Replacements in a nanobody against a Nocardia YwqK family antitoxin

The target was a toxin-antitoxin system YwqK family antitoxin from Nocardia.

Target sequence: MTETARIFSLNGDEMLRVNAEELVEADYDDKYDFYYQGQPFTGEMIETTSDGEMIGVTTYRDGVPDGPEREWYPDGSLRLEGQSKNGDPVGEWREWHPNGQISRQQRFGTGGVSLWQKHWDENGQLIWDTED

Starting nanobody, numbered sequentially along the chain: QVQLQESGGGLVQAGGSLRLSCAASGQKGRLLFMGWFRQAPGKEREFVALINFNLDGTYYADSVQGRFTISRDNAETTVYLQMNSLKPEDTAVYYCAAEVLERGRTPGLEWYWGQGTQVTVSS

Modelled complex:
């Protein structure tokens, strides 16, 4: 039996936090990504290593990503941060190298259209981008 | 899950031309960018060219600007790299790359890579 924690979002709504192992992944051609207890999942999906370290949190509404997403390296430093709306990425998505230097940045417009992205090495030097 | 199949590499004399192609299959989401990177022996993999599938924008490394042209087949998820005025410095393994917006357990952005095709430019 899996225990589910309830937490409140920034606007006060109750939100489930469920380990990914307890979610049912939908069939490939389904319109939803995950089900929980027979319903499209709403809440935060938690991913952990085999040692129990949290490495990801993804916010879902009605079975698709909606809200913030974060991933971490095992030492707790941030690896990835972004947000989605109705299953589409929106705004800026950022990734970092283990040393804390930004490694990637991508911006999305309406409908999840990628507008541009930039990539840096571990020394902070721009390797390439699509804004030139 | 996404598979990238490259072709078109080979041996060519300096000043010559080659055309690489890469077909993508098996994607379970929306293809955002597709293009080419290369790696010469003892060097880091470097950007060559990319195409944005949503906006049709093309982007090139300075070292290939004006000599290489990336294009795509609208009917299939295939990209081409036309390489003209080849130099010995273009000798490398050329890797097809694609960025896909995925659904399911790993939602979001994933880059996929081909196995590479050798391009050798003799002087």
């Amino acid at each position: 039996m899996t225990e589910t924690a309830r937490i409140f979002s920034l606007n006060g709504d109750e939100m489930l936090r469920v380990n990914a192992e307890e979610l049912v992944e939908a069939d490939y051609d389904d319109k939803y990504d995950f089900y929980y207890q027979g319903q499209p999942f709403t809440g935060e999906m938690i991913e952990t290593t085999s040692d129990g370290e949290m490495i990801g949190v993804t916010t879902y509404r009605d079975g698709v990503p909606d809200g913030p997403e974060r991933e971490w390296y095992p030492d707790g430093s941030l690896r990835l941060e972004g947000q989605s709306k109705n299953g589409d990425p929106v705004g800026e998505w950022r990734e970092w190298h283990p040393n804390g230097q930004i490694s990637r940045q991508q911006r999305f417009g309406t409908g999840g259209v990628s507008l541009w992205q930039k990539h840096w090495d571990e020394n902070g030097q721009l390797i390439w981008d699509t804004e030139d | 899950q996404v598979q990238l199949q490259e072709s078109g590499g080979g041996l060519v004399q300096a000043g010559g031309s080659l055309r690489l192609s890469c077909a993508a299959s098996g994607q379970k989401g929306r293809l955002l960018f597709m293009g080419w990177f290369r790696q010469a022996p003892g060097k880091e993999r470097e950007f060559v060219a990319l195409i944005n599938f949503n906006l049709d924008g093309t982007y090139y490394a300075d070292s290939v600007q004006g000599r290489f042209t990336i294009s795509r087949d609208n009917a299939e998820t295939t990209v081409y790299l036309q390489m003209n005025s080849l130099k010995p410095e273009d000798t490398a393994v050329y890797y097809c790359a694609a960025e896909v917006l995925e659904r399911g357990r790993t939602p979001g952005l994933e880059w996929y890579w081909g196995q590479g095709t050798q391009v050798t430019v003799s002087s």

All structures and outcomes here were computed from structure predictions, and none was measured in an assay.

Round 1 tried L50E in the nanobody's CDR2, where Leu50 lay against the target's Trp128. For this variant we'd expect much weaker binding than for the incumbent, the best design so far and at this point the starting one. No reliable complex emerged. Binder residues Phe37, Phe47 and Trp111 also surrounded that tryptophan, so the replacement probably put a charge into a hydrophobic cluster.

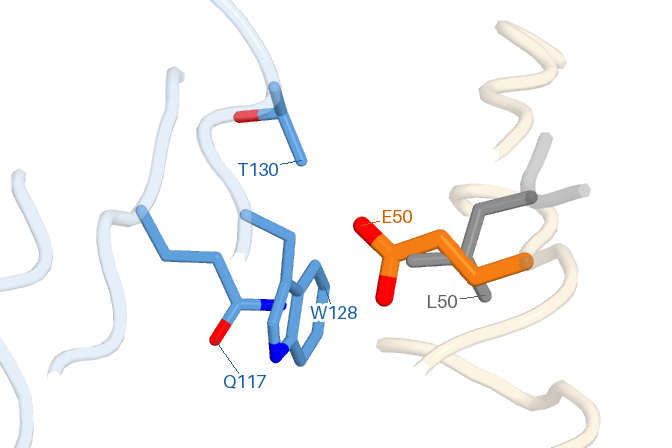
L50E near target Gln117, Trp128 and Thr130, with the old side chain gray, the new one orange and target residues blue. The close-ups each come from a single predicted structure, whose polar contacts are dashed; the text goes by what most predictions agree on, which may be fewer bonds.

Round 2 tested N52L in CDR2. Asn52 hydrogen-bonded to the backbone of target Ser114. Against the target, the variant showed a large predicted loss in affinity. Its placement was uncertain, but a leucine side chain cannot hydrogen-bond and may have left that backbone without a partner.

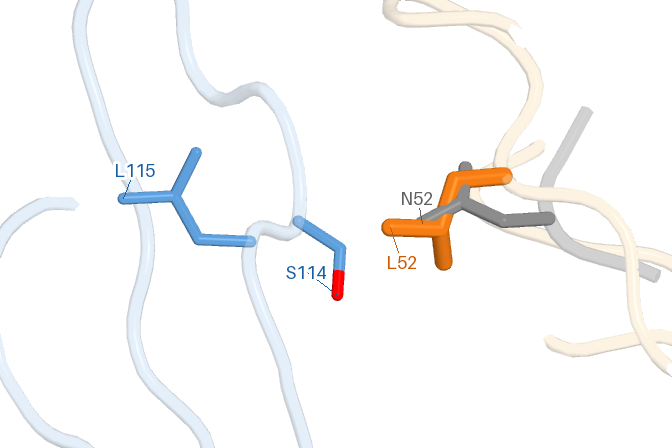
N52L beside target Ser114 and Leu115.

In round 3 the replacement was E99A in CDR3, where Glu99 hydrogen-bonded to target Gln106 and Gln117. The modelled outcome for binding was a steep decline, with no dependable pose. Alanine reaches neither amide, which suggests that these polar links helped position the loop.

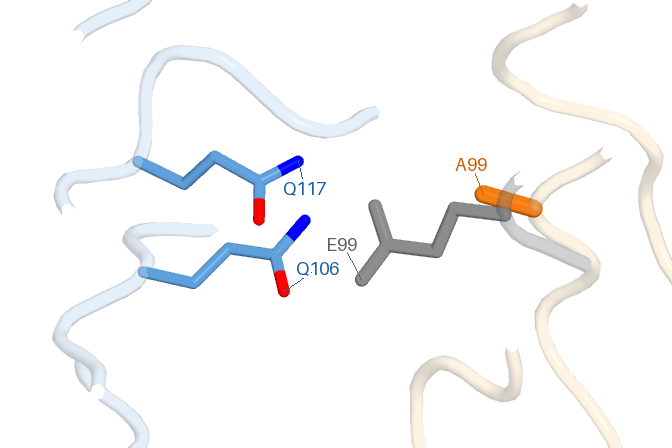
E99A with target Gln106 and Gln117.

Round 4 combined K28T in CDR1 with R105L and W111D in CDR3. Lys28 rested on target Tyr28, the backbone of Arg105 bonded to target Glu25, and Trp111 leaned on target Trp128. With these present, the binder's hold was predicted to loosen greatly. The complex could not be modelled with confidence. An aspartate in the hydrophobic cluster is a plausible cause, though it was not tested alone.

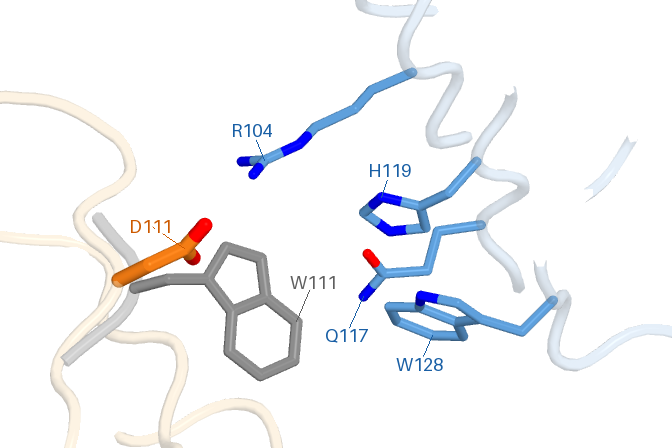
W111D laid onto the earlier design's pose, near target Arg104, Gln117, His119 and Trp128.

Round 5 brought Y59S in CDR2 together with E99H and R105Y. Tyr59 touched target Thr130, while Glu99 and Arg105 made the hydrogen bonds already described. Affinity was estimated to be far below the incumbent's. No trustworthy pose resulted. Losing Glu99 may have been enough, as in round 3, but the other replacements could have contributed.

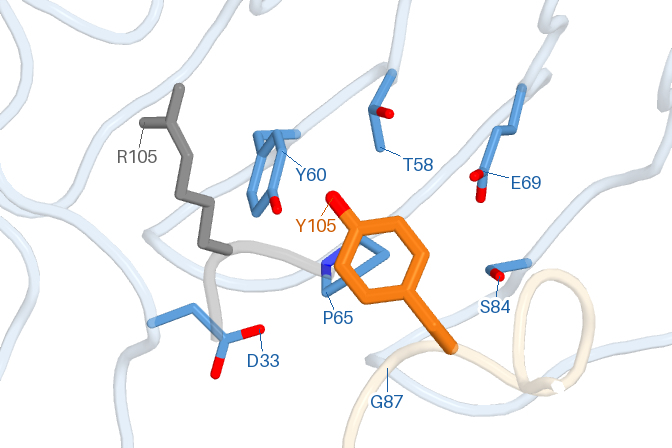
R105Y laid onto the earlier design's pose, among target Asp33, Tyr60, Glu69 and their neighbors.

Round 6 tried R30N in CDR1. Arg30 lay along target Gly112 and hydrogen-bonded to its backbone and that of Gly111. Here we'd expect binding on par with the incumbent's. Asn30 made no lasting contact, so the arginine's bonds apparently added little, perhaps because water competes for such sites. The starting design stayed in place.

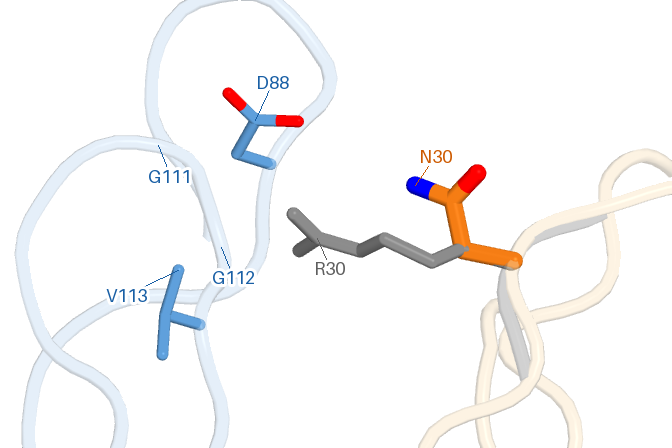
R30N near target Asp88, Gly111, Gly112 and Val113.

Round 7 joined K28T and W111D to F33N in CDR1. Besides the contacts of Lys28 and Trp111, this involved Phe33, which covered target Ser114, Gln117 and Thr130. The prediction was a large loss in affinity, without a credible pose. Removing two aromatic rings probably stripped away much of the packing, though their separate costs are unknown.

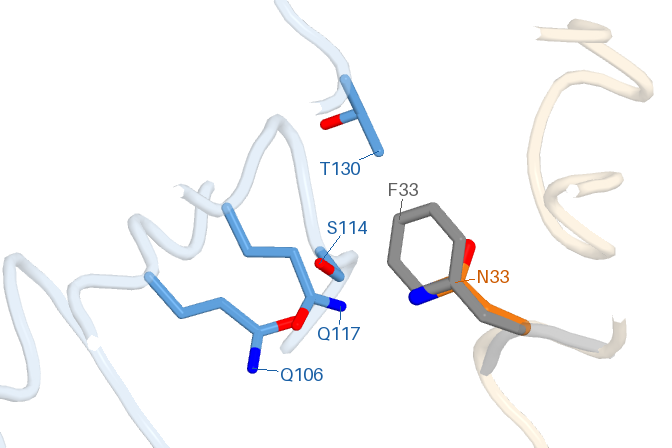
F33N laid onto the earlier design's pose, with target Gln106, Ser114, Gln117 and Thr130.

Round 8 made one replacement in CDR3, P107I. Pro107 only grazed target Thr58, Tyr60 and Glu69. The computed outcome for binding was an improvement. Ile107 settled against target Phe108, while the backbone bond from binder Arg105 to target Glu25 disappeared. Removing proline's constraint likely let the loop shift and bring a hydrophobic side chain to an aromatic surface. This variant became the incumbent.

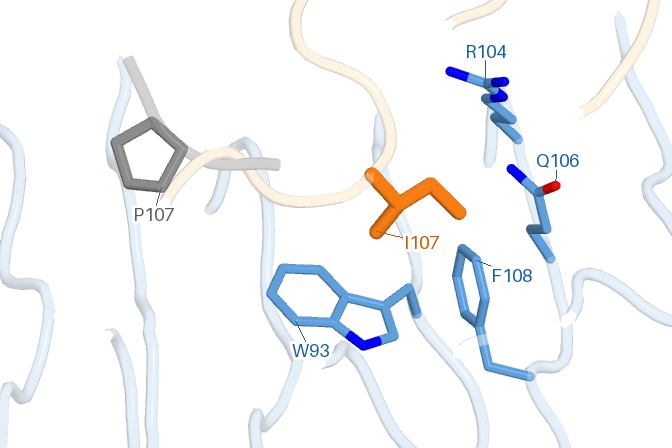
P107I with the old binder laid onto the new pose, near target Trp93, Arg104, Gln106 and Phe108.

Round 9 tested N52R, replacing the asparagine that bonded to the target's Ser114 backbone. With arginine there, the hold was expected to loosen sharply, and the model found no convincing pose. Arginine can donate hydrogen bonds but is long and charged. Taken with the leucine result, this suggests that the site needs a short polar group.

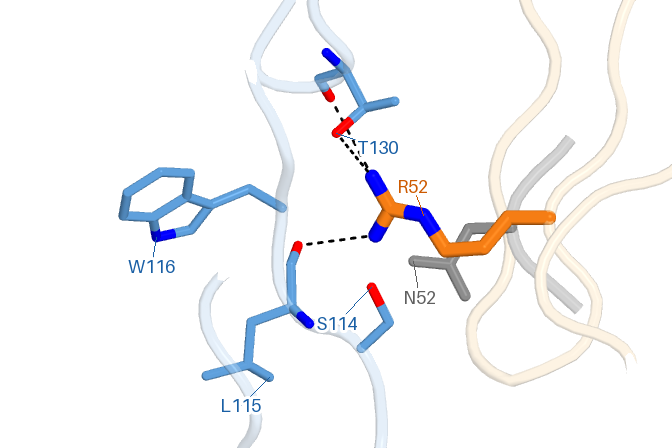
N52R beside target Ser114, Leu115, Trp116 and Thr130.

Round 10 combined K28T with T106G and L109F in CDR3. In the incumbent, Lys28 met target Tyr28, Thr106 lay on target Trp93, and Leu109 just brushed target Glu71. The variant's affinity was estimated to be higher than the incumbent's. Thr28 made no consistent contact, but the Gly106 backbone bonded to target Tyr60. Phe109 nestled against target Pro89, Trp93 and Phe108, and its backbone bonded to target Arg104.

Elsewhere, binder Asn54 gained a bond to the target's Ser114 backbone, and binder Arg105 reached target Phe34 and Met45. Binder Arg30 lost its bonds to the two glycines, and Glu99 lost its bond to target Gln106. A flexible glycine and a larger ring may have seated CDR3 better, but no replacement can be credited alone. All three were carried forward with P107I.

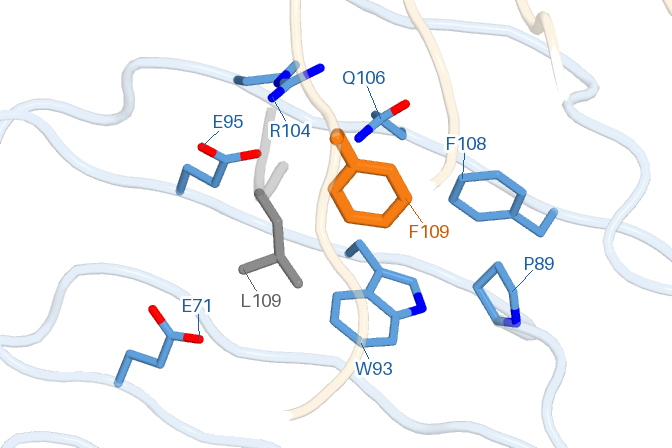
L109F among target Pro89, Trp93, Arg104, Phe108 and nearby residues.

Round 11 tried R103L, R105Y and G106T, all in CDR3. Arg103 formed a salt bridge with target Asp33, touched Val64 and Gly87, and bonded to the Gly87 backbone. Arg105 paired with target Glu47 and lay across Ala20, Phe34 and Met45, while Gly106 bonded to target Tyr60. For this variant we'd expect far weaker binding. Leu103 and Thr106 only skimmed the target, although Tyr105 met Phe34 and made a backbone bond to Tyr60. Losing both salt bridges on this acidic surface probably contributed.

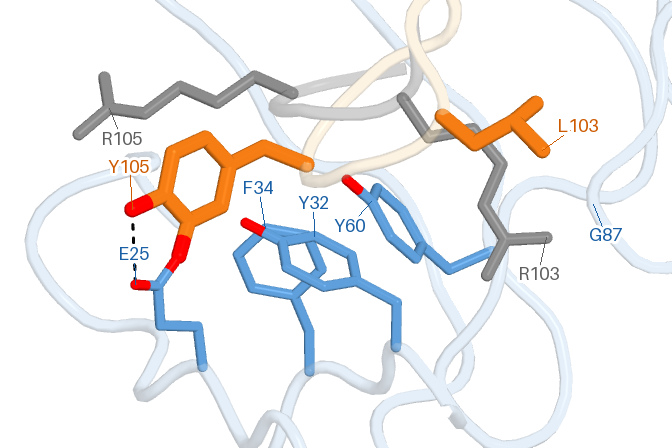
R105Y and R103L with the old binder laid onto the new pose, near target Glu25, Tyr32, Phe34, Tyr60 and Gly87.

Round 12 tested E99Y. By now Glu99 formed a salt bridge with target Arg104 and a hydrogen bond with Gln117. The variant showed a large computed loss in affinity. Tyr99 pressed against both residues and bonded to target Gln106, but this apparently could not substitute for the carboxylate's interactions.

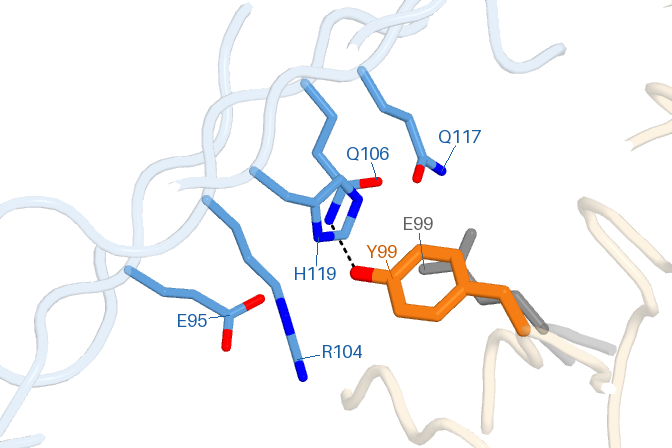
E99Y with target Glu95, Arg104, Gln106, Gln117 and His119.

In round 13 the replacements were F33N, E99D and G106R. Phe33 sat on target Gln117 and Thr130, Glu99 engaged target Arg104 and Gln117, and Gly106 bonded to target Tyr60. The predicted outcome was a severe decline in binding, with no reliable pose. Aspartate keeps the charge with less reach, but the accompanying replacements obscured whether that mattered.

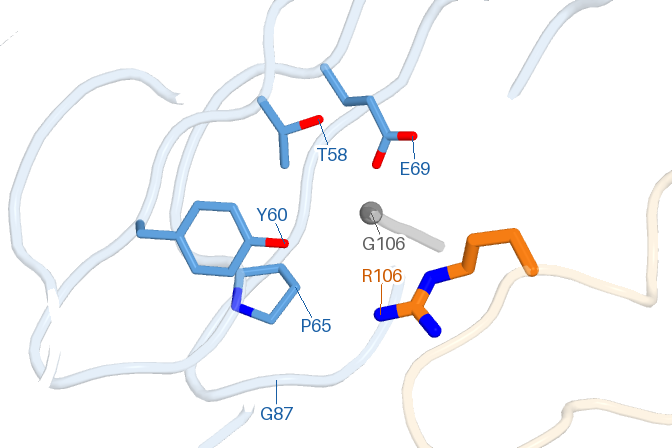
G106R laid onto the earlier design's pose, near target Thr58, Tyr60, Pro65, Glu69 and Gly87.

Round 14 took G106R alone, replacing the glycine whose backbone bonded to target Tyr60. The hold was predicted to loosen greatly. Arg106 formed salt bridges with target Glu47 and Glu71 and touched Glu69, but it also approached the like-charged target Arg79. Binder Arg103 lost its packing against target Asp33, and Ile107 lost a backbone bond to target Glu69. New bonds from binder Arg30 and Arg105 did not compensate. The bulky side chain likely disturbed the loop's fit, and repulsion may have added to the cost.

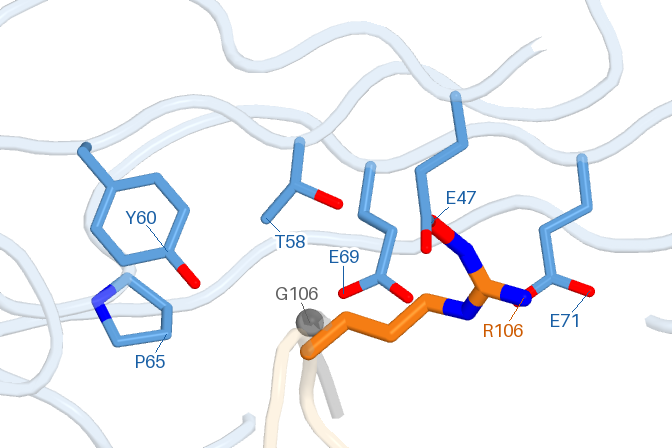
G106R among target Glu47, Thr58, Tyr60, Pro65, Glu69 and Glu71.

Round 15 combined F33I, Y59G and I107V. Phe33 touched target Gln117 and Thr130, and Tyr59 also touched Thr130. Ile107 now lay against target Pro65, Pro89 and Trp93, with its backbone bonded to Glu69. Affinity was estimated to be much lower than the incumbent's. Ile33 kept only Gln117, Gly59 had no stable contact, and Val107 lost Pro89 while keeping the rest. Three smaller side chains presumably left too little packing between them.

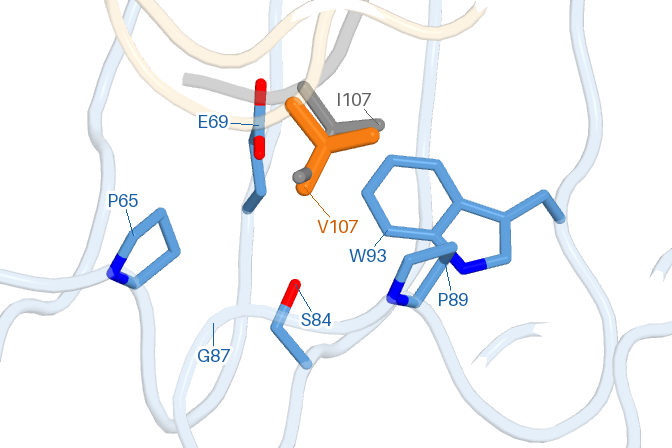
I107V with target Pro65, Glu69, Ser84, Gly87, Pro89 and Trp93.

Round 16 tried N54Q in CDR2 with R105L and G106R. Asn54 touched target Val113 and bonded to the Ser114 backbone, Arg105 bridged to target Glu47 beside Phe34 and Met45, and Gly106 bonded to target Tyr60. We'd expect weaker binding than the incumbent's. Gln54 preserved both contacts, but Leu105 made only glancing ones, and Arg106 sat near target Arg79 without salt bridges. Binder Leu55 slipped off target Leu115, while Arg30 and Glu99 each regained a bond. The contacts do not explain why the decline was milder than with G106R alone.

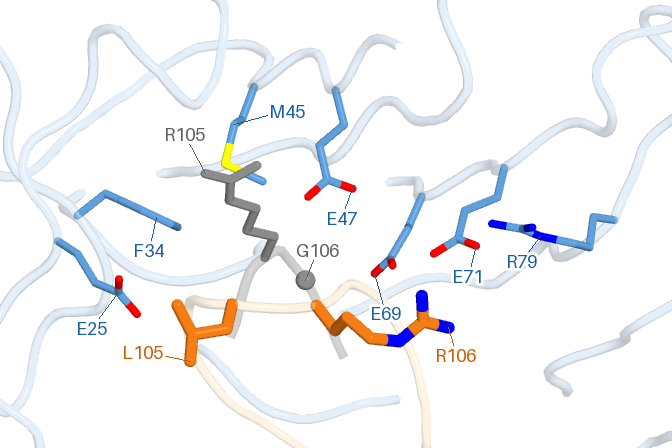
R105L and G106R near target Glu25, Phe34, Met45, Glu47, Glu69, Glu71 and Arg79.

Round 17 put L50I and Y59F together with G106R. Leu50 met target Trp128, Tyr59 met Thr130, and Gly106 bonded to Tyr60. The result was a large predicted loss in affinity. Ile50 and Phe59 kept their partners, while Arg106 again bridged to target Glu47 and Glu71 close to Arg79. Despite a few gains elsewhere, binder Asn54 lost its bond to target Ser114 and Arg103 its packing on target Asp33. Given round 14, G106R could account for the result, leaving the two conservative replacements unresolved.

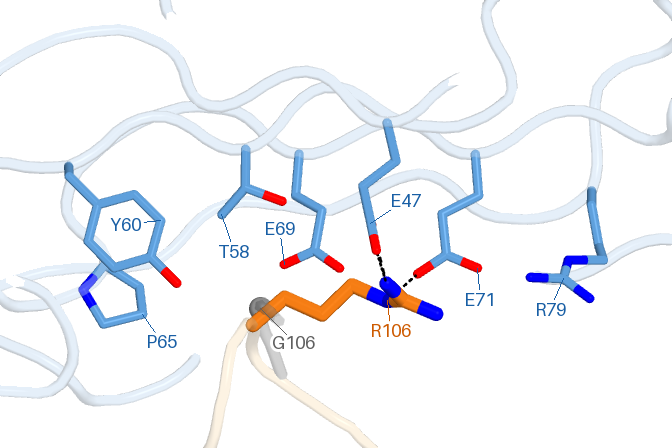
G106R with target Glu47, Thr58, Tyr60, Pro65, Glu69, Glu71 and Arg79.

The best design overall came from round 10 and carried K28T, T106G, P107I and L109F. It was predicted to bind far better than the starting nanobody, with a confidently modelled interface.

Its sequence: QVQLQESGGGLVQAGGSLRLSCAASGQTGRLLFMGWFRQAPGKEREFVALINFNLDGTYYADSVQGRFTISRDNAETTVYLQMNSLKPEDTAVYYCAAEVLERGRGIGFEWYWGQGTQVTVSS

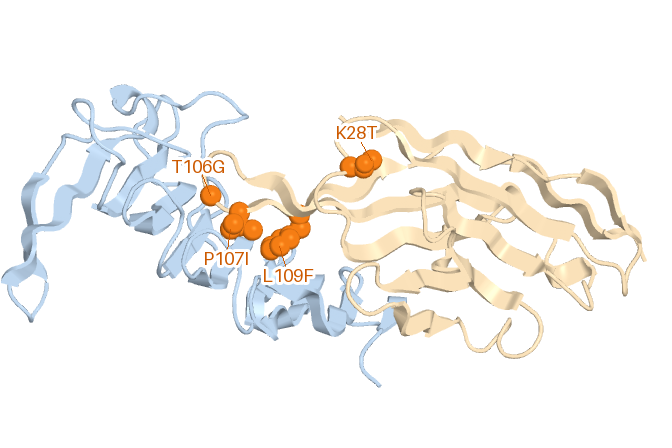
The whole final complex, with the target pale blue, the binder pale orange and side chains that differ from the start as orange spheres.

For this target, the predictions favor a binder that covers two hydrophobic patches. Target Trp128 is enclosed by binder Phe37, Phe47, Leu50 and Trp111, with Phe33 and Tyr59 on nearby Thr130. The patch around target Pro89, Trp93 and Phe108 suits sizeable nonpolar side chains such as binder Ile107 and Phe109.

The predictions also favor particular polar partners: a short amide at binder position 52 for the target's Ser114 backbone, and glutamate at 99 for target Arg104 and Gln117. Arginines at 103 and 105 suit target Asp33 and Glu47, though they were only replaced in combinations, and glycine is favored at 106. Binder positions 28 and 30 appear to contribute little. The things to avoid are acidic residues against Trp128, shrinking several packing side chains together, and arginine at 106, even where it forms new salt bridges.